Reshaping a nanobody against a corrinoid protein domain

The starting design is a 117-residue nanobody that has no settled position on its target when the two are modelled together. That target is the B12-binding N-terminal domain of monomethylamine corrinoid protein 1 from Methanosarcina acetivorans. Every structure and binding outcome here is a computer prediction, with nothing measured in the lab.

Target sequence: MANQEIFDKLTNAIATQNVAGCAQLAQEALDAGISPLDIITKGLSPGMKIIGDKFEAAEVFLPQIMMSAKAMEAAMKVLTPELEKTKVEGE

Starting nanobody: EVQLVESGGGLVQPGRSLTLSCAASGFTSDIMFMGWYRQAPGKQRELVAAIIGLFIYYADSVKGRFTISRDNAKNSIYLQMNSLRPEDTALYYCAAVPDDDLDPLYWGQGTQVTVSS

Computed backbone of the complex, before any changes:
Amino acid sequence: MANQEIFDKLTNAIATQNVAGCAQLAQEALDAGISPLDIITKGLSPGMKIIGDKFEAAEVFLPQIMMSAKAMEAAMKVLTPELEKTKVEGE
Amino acid sequence: EVQLVESGGGLVQPGRSLTLSCAASGFTSDIMFMGWYRQAPGKQRELVAAIIGLFIYYADSVKGRFTISRDNAKNSIYLQMNSLRPEDTALYYCAAVPDDDLDPLYWGQGTQVTVSS
Repeated sequence: MANQEIFDKLTNAIATQNVAGCAQLAQEALDAGISPLDIITKGLSPGMKIIGDKFEAAEVFLPQIMMSAKAMEAAMKVLTPELEKTKVEGE
Repeated sequence: EVQLVESGGGLVQPGRSLTLSCAASGFTSDIMFMGWYRQAPGKQRELVAAIIGLFIYYADSVKGRFTISRDNAKNSIYLQMNSLRPEDTALYYCAAVPDDDLDPLYWGQGTQVTVSS
């Protein structure tokens, strides 16, 4: 519910190639107590699906996909330390 | 010197499988994008599957049949192609873009996949 707004913002940041904004949103999501896995699966990955679908429809081209991947990578640098912490605690 | 070397192409019957390999060498930084394009006669080159950072992309035409994977220690990617169809016939190219320089898209020479009865 409240998390859906954050997920939508993350998705949009990926789909619009907002590298710095995506990293900031990932940190905001962590600060709000959202799990790193949820941030990835519900926010970031849907954004990559959107840009991939647009590429297949010839609405965007390779530079857009690569910049979206840069945005995802920037967010992952924020999330990876928390993923490793969660992995140790959960498995 | 940057090189991408594809292998594993061939002539196969419909419904069979092939595994393509691409080994990258000469890159001095991490590789942001690594993937497979294909070009059928008379058609434009199209992206089939790619690993883009942590994200994996598949074209709709190959979802459920093709699987891309990566061996980071060898800087290699693989394309497992199952349930091959005649429309999968194409020259398959490995492509890569390094993390620190997105301008040059590096290409391999291509490996031919022909699916025919």

Residues are numbered sequentially along each chain, without an antibody numbering scheme.

The first mutant changes Phe55 to Tyr in the nanobody's second binding loop, CDR2, and predicted binding is much stronger. The nanobody now takes up a definite position, with Tyr55 resting against the target's Met48, Gly52 and Ile65 and hydrogen bonding to its Glu56. Tyrosine keeps the ring that suits a nonpolar patch and adds a hydroxyl, which may help settle this particular design, though there is no reliable earlier pose to compare. This mutant becomes the best design so far.

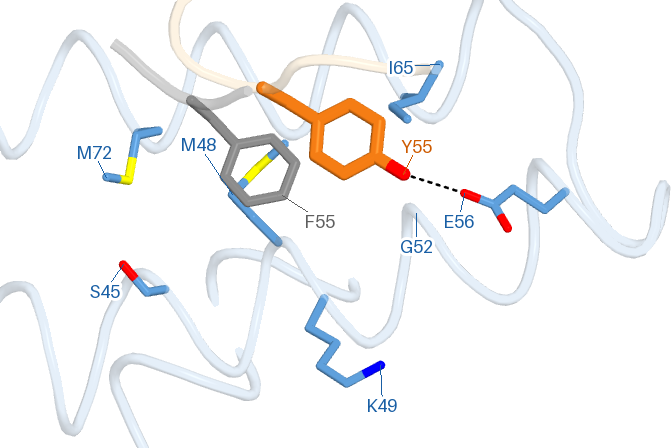
Phe55 to Tyr near target Met48, Gly52, Glu56 and Ile65, with the old side chain in gray, the new one in orange and target residues in blue. Each close-up shows one of several predicted models, with close polar atoms joined by dashes; the discussion ignores those that don't recur across predictions.

Replacing Val97 with Ile in CDR3 leaves predicted binding essentially unchanged. Both branched, nonpolar side chains lean on target Met66. Nearby contacts are traded: the nanobody's Asp100 meets target Met67 and Lys70, for example, while its Asp99 loses a backbone hydrogen bond to that lysine. Valine stays.

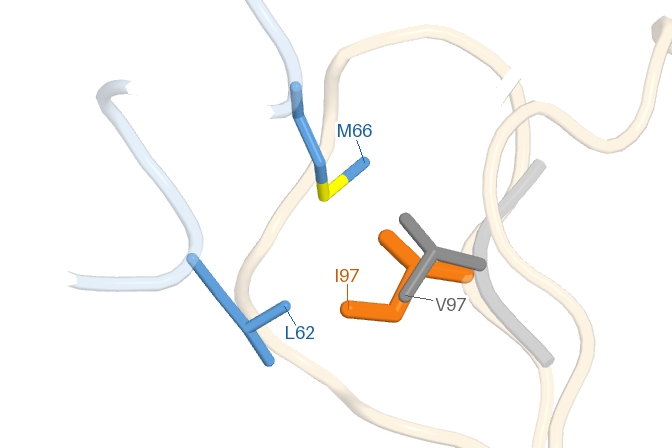
Val97 to Ile, beside target Leu62 and Met66.

The next mutant combines Ile52 to Arg with Tyr58 to Lys, both in CDR2, and predicted affinity is far lower. In the best design so far, Ile52 sits against target Ile65 and Met66, while Tyr58 only grazes target Glu56. The mutant cannot be placed reliably at all. Putting a charged arginine against two nonpolar side chains is a plausible cause, but neither replacement is tested alone. Both are dropped.

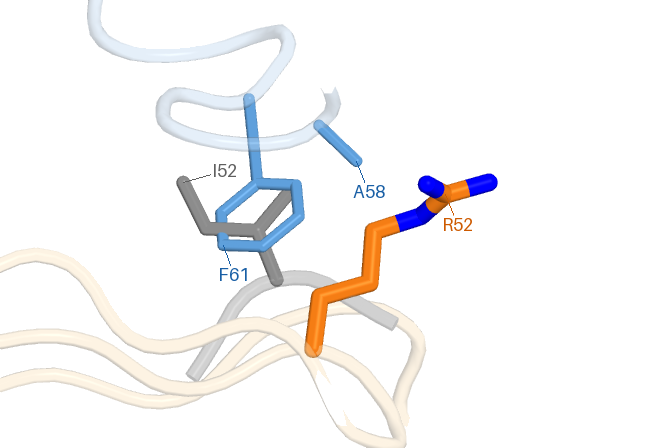
Ile52 to Arg, with the old nanobody laid onto the new pose and target Ala58 and Phe61 drawn.

Changing Tyr58 to Gly on its own makes little difference to predicted binding. The ring's faint contact with target Glu56 disappears, and glycine forms no lasting contact in its place. Losing a whole aromatic side chain at so little cost suggests that it contributes little to the interface. The replacement is not adopted.

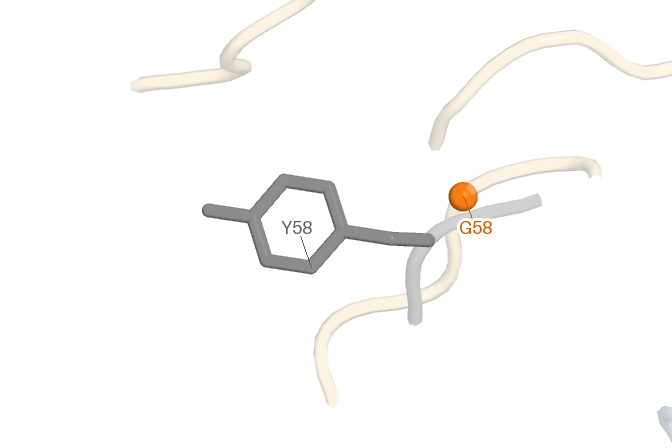
Tyr58 to Gly, with no target residue close enough to be drawn.

With Tyr58 to Asn, predicted affinity again stays about level. Asparagine gives up the light touch on target Glu56 and finds no steady partner. Elsewhere, the nanobody's Ile52 reaches target Phe55 and its Asp100 forms a salt bridge with target Lys70, while its Phe33 loses target Met66. These shifts bring no clear net benefit, so Tyr58 remains.

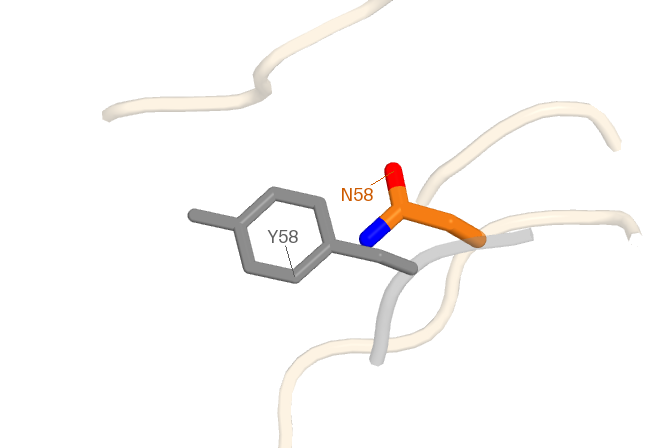
Tyr58 to Asn, with no part of the target near enough to appear.

One position earlier in CDR2, Tyr57 to Asn is predicted to weaken binding. The tyrosine lies against the target's Phe55 and Glu56, whereas asparagine makes a hydrogen bond to the backbone of target Gly52. That bond, even with some new contacts elsewhere, apparently cannot make up for the broad surface of an aromatic ring. Tyr57 is kept.

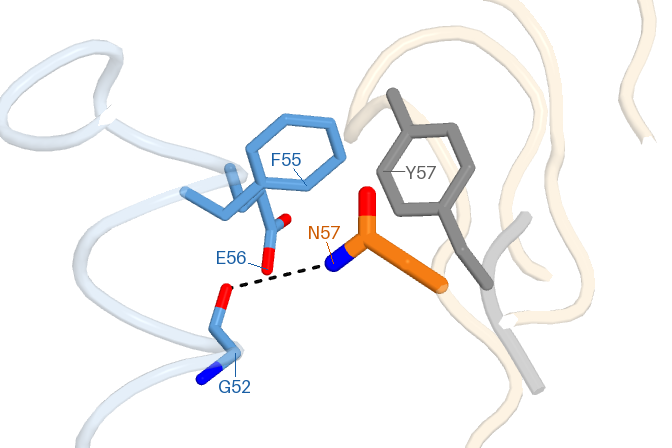
Tyr57 to Asn, among target Gly52, Phe55 and Glu56.

In CDR3, Leu102 to Met reduces predicted binding. Leucine touches target Met66 and Lys70, and methionine keeps both while also reaching Met67. Around it, the nanobody's Met32 leaves target Met66 and meets Glu73, and its Leu105 picks up target Leu62. The contacts do not readily explain the loss, a reminder that touching more residues need not mean a better fit. The design retains leucine.

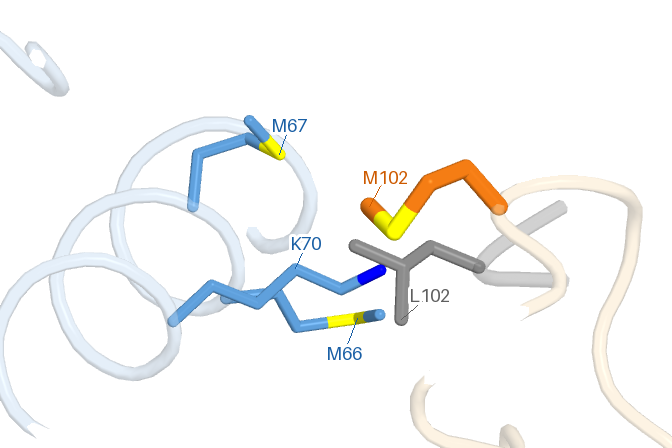
Leu102 to Met, next to target Met66, Met67 and Lys70.

Asp99 to Trp, also in CDR3, is expected to hurt binding badly. Aspartate holds target Lys70 through a salt bridge and a backbone hydrogen bond, although it also lies near the like charge of target Glu73. With tryptophan, the nanobody no longer has a dependable pose. The lost charge pair, the added bulk or both could be responsible, and Asp99 stays.

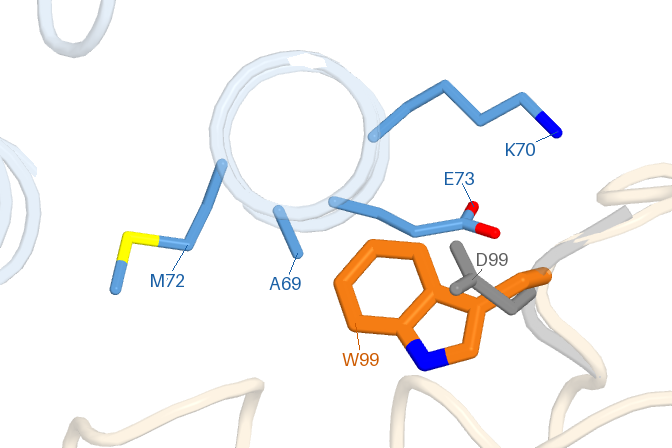
Asp99 to Trp, with the old nanobody overlaid on the new pose near target Ala69, Lys70, Met72 and Glu73.

Pairing Phe33 to Ile in CDR1 with Tyr58 to Gly makes predicted binding far weaker. Beforehand, Phe33 covers target Leu62 and Met66 and Tyr58 brushes target Glu56; afterwards, no convincing arrangement of the complex emerges. Because Tyr58 to Gly alone is about neutral, suspicion falls on position 33, though the two replacements could interact. Isoleucine is nonpolar too, so the ring's size and flat shape may be what matters. Neither replacement goes forward.

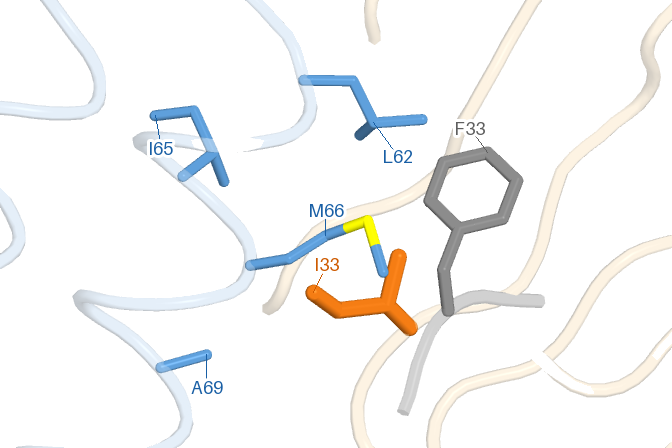
Phe33 to Ile, with target Leu62, Ile65, Met66 and Ala69.

Another double mutant joins Met32 to Phe in CDR1 with Leu105 to Ile in CDR3, and predicted binding is greatly improved. Phe32 meets the same target residues as the methionine, Met66, Ala69 and Lys70, but presents a rigid ring in place of a flexible chain. Ile105 rests on target Leu62, whereas the leucine has no consistent contact with the target.

CDR2 adjusts as well. Its Ile52 gains target Ala69, its Leu54 gains target Met76, and its Tyr57 now hydrogen bonds to target Glu56 instead of simply lying against it. Meanwhile the nanobody's Tyr55 loses target Gly52, and its Lys63 loses a salt bridge to target Glu56. A closer nonpolar fit across the site is a reasonable reading, but the credit cannot be divided between the replacements. Both join Tyr55 in the best design so far.

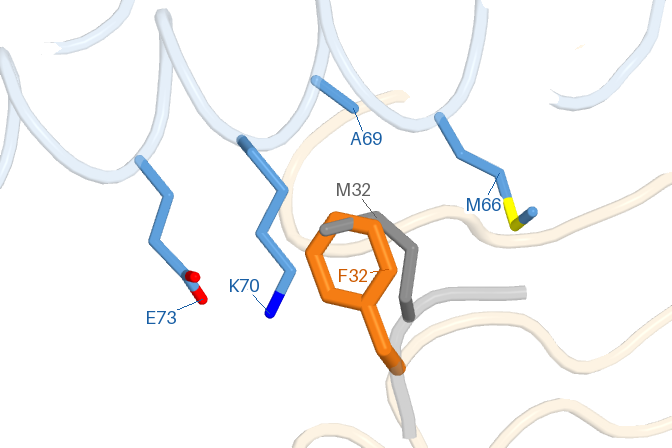
Met32 to Phe, alongside target Met66, Ala69, Lys70 and Glu73.

On this new background, Leu102 to Ile has no appreciable effect on predicted affinity. Leucine here touches only target Met66, and isoleucine makes no steady contact at all. The nanobody's Ile105 also slips off target Leu62, so neither contact appears essential in this setting. The replacement is set aside.

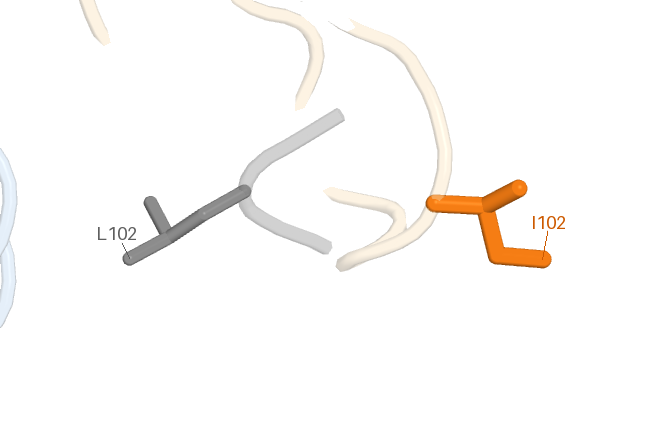
Leu102 to Ile, with the old nanobody laid onto the new pose and no target residue close enough to show.

Val97 to Ile, tried again on the updated design, gives slightly lower predicted affinity. Either residue still contacts target Met66. Around target Glu56, the nanobody loses its Tyr57 hydrogen bond and its Asp60 contact, while regaining Tyr57 packing and the Lys63 salt bridge. Its Ile105 also parts from target Leu62. The extra carbon may nudge the loops without finding a new partner of its own. Valine is kept.

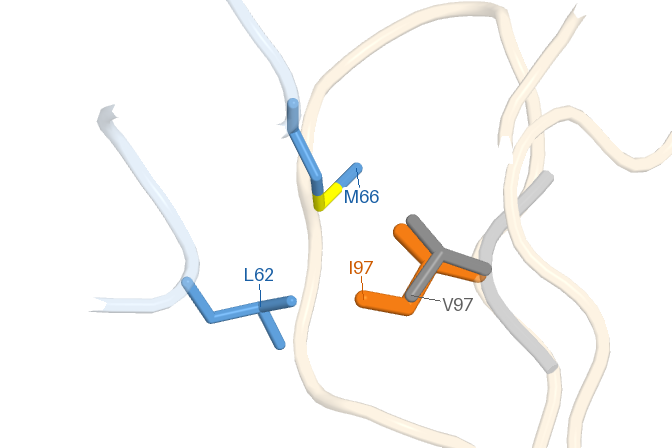
Val97 to Ile in the updated design, with target Leu62 and Met66.

Leu102 to Trp is predicted to strengthen binding slightly. Where leucine meets only target Met66, the large indole ring spans Met66, Met67 and Lys70. The nanobody's Leu54 also gains target Glu73, its Tyr57 gains target Gly52, and its Asp99 is no longer close to the negative charge of target Glu73. Methionine at position 102 reaches the same target residues in the earlier design yet lowers predicted binding, so reach alone is not the explanation. The ring's shape or the accompanying shifts may be. Trp102 enters the best design so far.

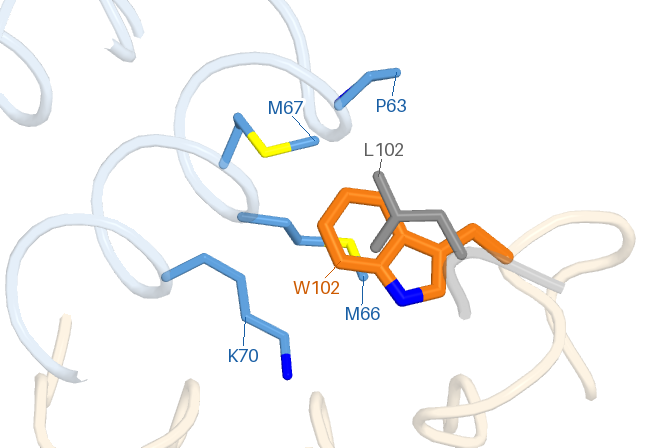
Leu102 to Trp, near target Pro63, Met66, Met67 and Lys70.

Turning the nanobody's Tyr55 back to Phe leaves predicted binding about the same. Both rings sit against target Met48 and Ile65, and the nanobody's Asp60 gains a backbone hydrogen bond to target Glu56. By this stage Tyr55 no longer makes its own hydrogen bond to that glutamate. The hydroxyl that matters so much in the starting design seems dispensable here, perhaps because the rest of the interface now holds the pose. Tyrosine is retained.

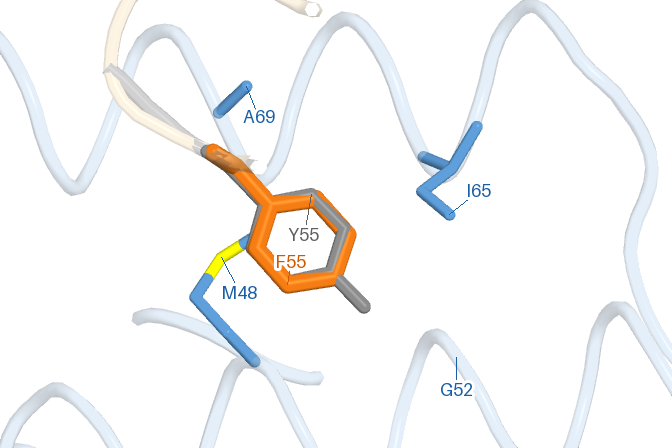
Tyr55 to Phe, among target Met48, Gly52, Ile65 and Ala69.

The best design overall carries Met32 to Phe, Phe55 to Tyr, Leu102 to Trp and Leu105 to Ile. Its predicted binding is far stronger than that of the starting nanobody, and its interface is modelled with confidence.

Final nanobody: EVQLVESGGGLVQPGRSLTLSCAASGFTSDIFFMGWYRQAPGKQRELVAAIIGLYIYYADSVKGRFTISRDNAKNSIYLQMNSLRPEDTALYYCAAVPDDDWDPIYWGQGTQVTVSS

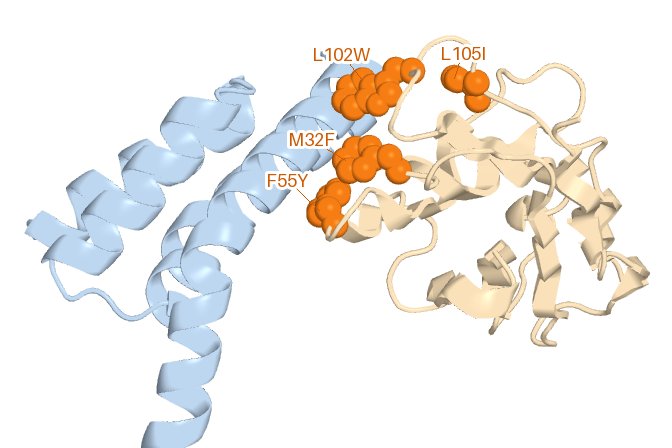
The whole final complex, with the target in pale blue, the nanobody in pale orange and the side chains that differ from the start as orange spheres.

Against this target, the predictions favor aromatic and other nonpolar side chains spread over the helical surface around its Met66. The nanobody's Phe32, Phe33, Ile52, Val97 and Trp102 all converge on that methionine. Around them, a ring at position 55 covers target Met48 and Ile65, Tyr57 and the framework's Leu47 meet target Phe55, Leu54 reaches target Met76, and Ile105 touches target Leu62. The favored polar links are a salt bridge from Asp99 to target Lys70 and a hydrogen bond from Tyr57 to target Glu56.

On the nanobody, Phe32 and Ile105 are supported as a pair, tryptophan has a small edge at 102, and position 55 accepts tyrosine or phenylalanine once the other replacements are in place. Position 58 tolerates glycine or asparagine, while enlarging Val97 to Ile offers nothing. The predictions argue against trading the ring at 57 for a small polar group, putting a bulky neutral residue at 99, or using methionine at 102. With less certainty, since the evidence comes from double mutants, they also favor keeping the ring at 33 and keeping a positive charge away from 52.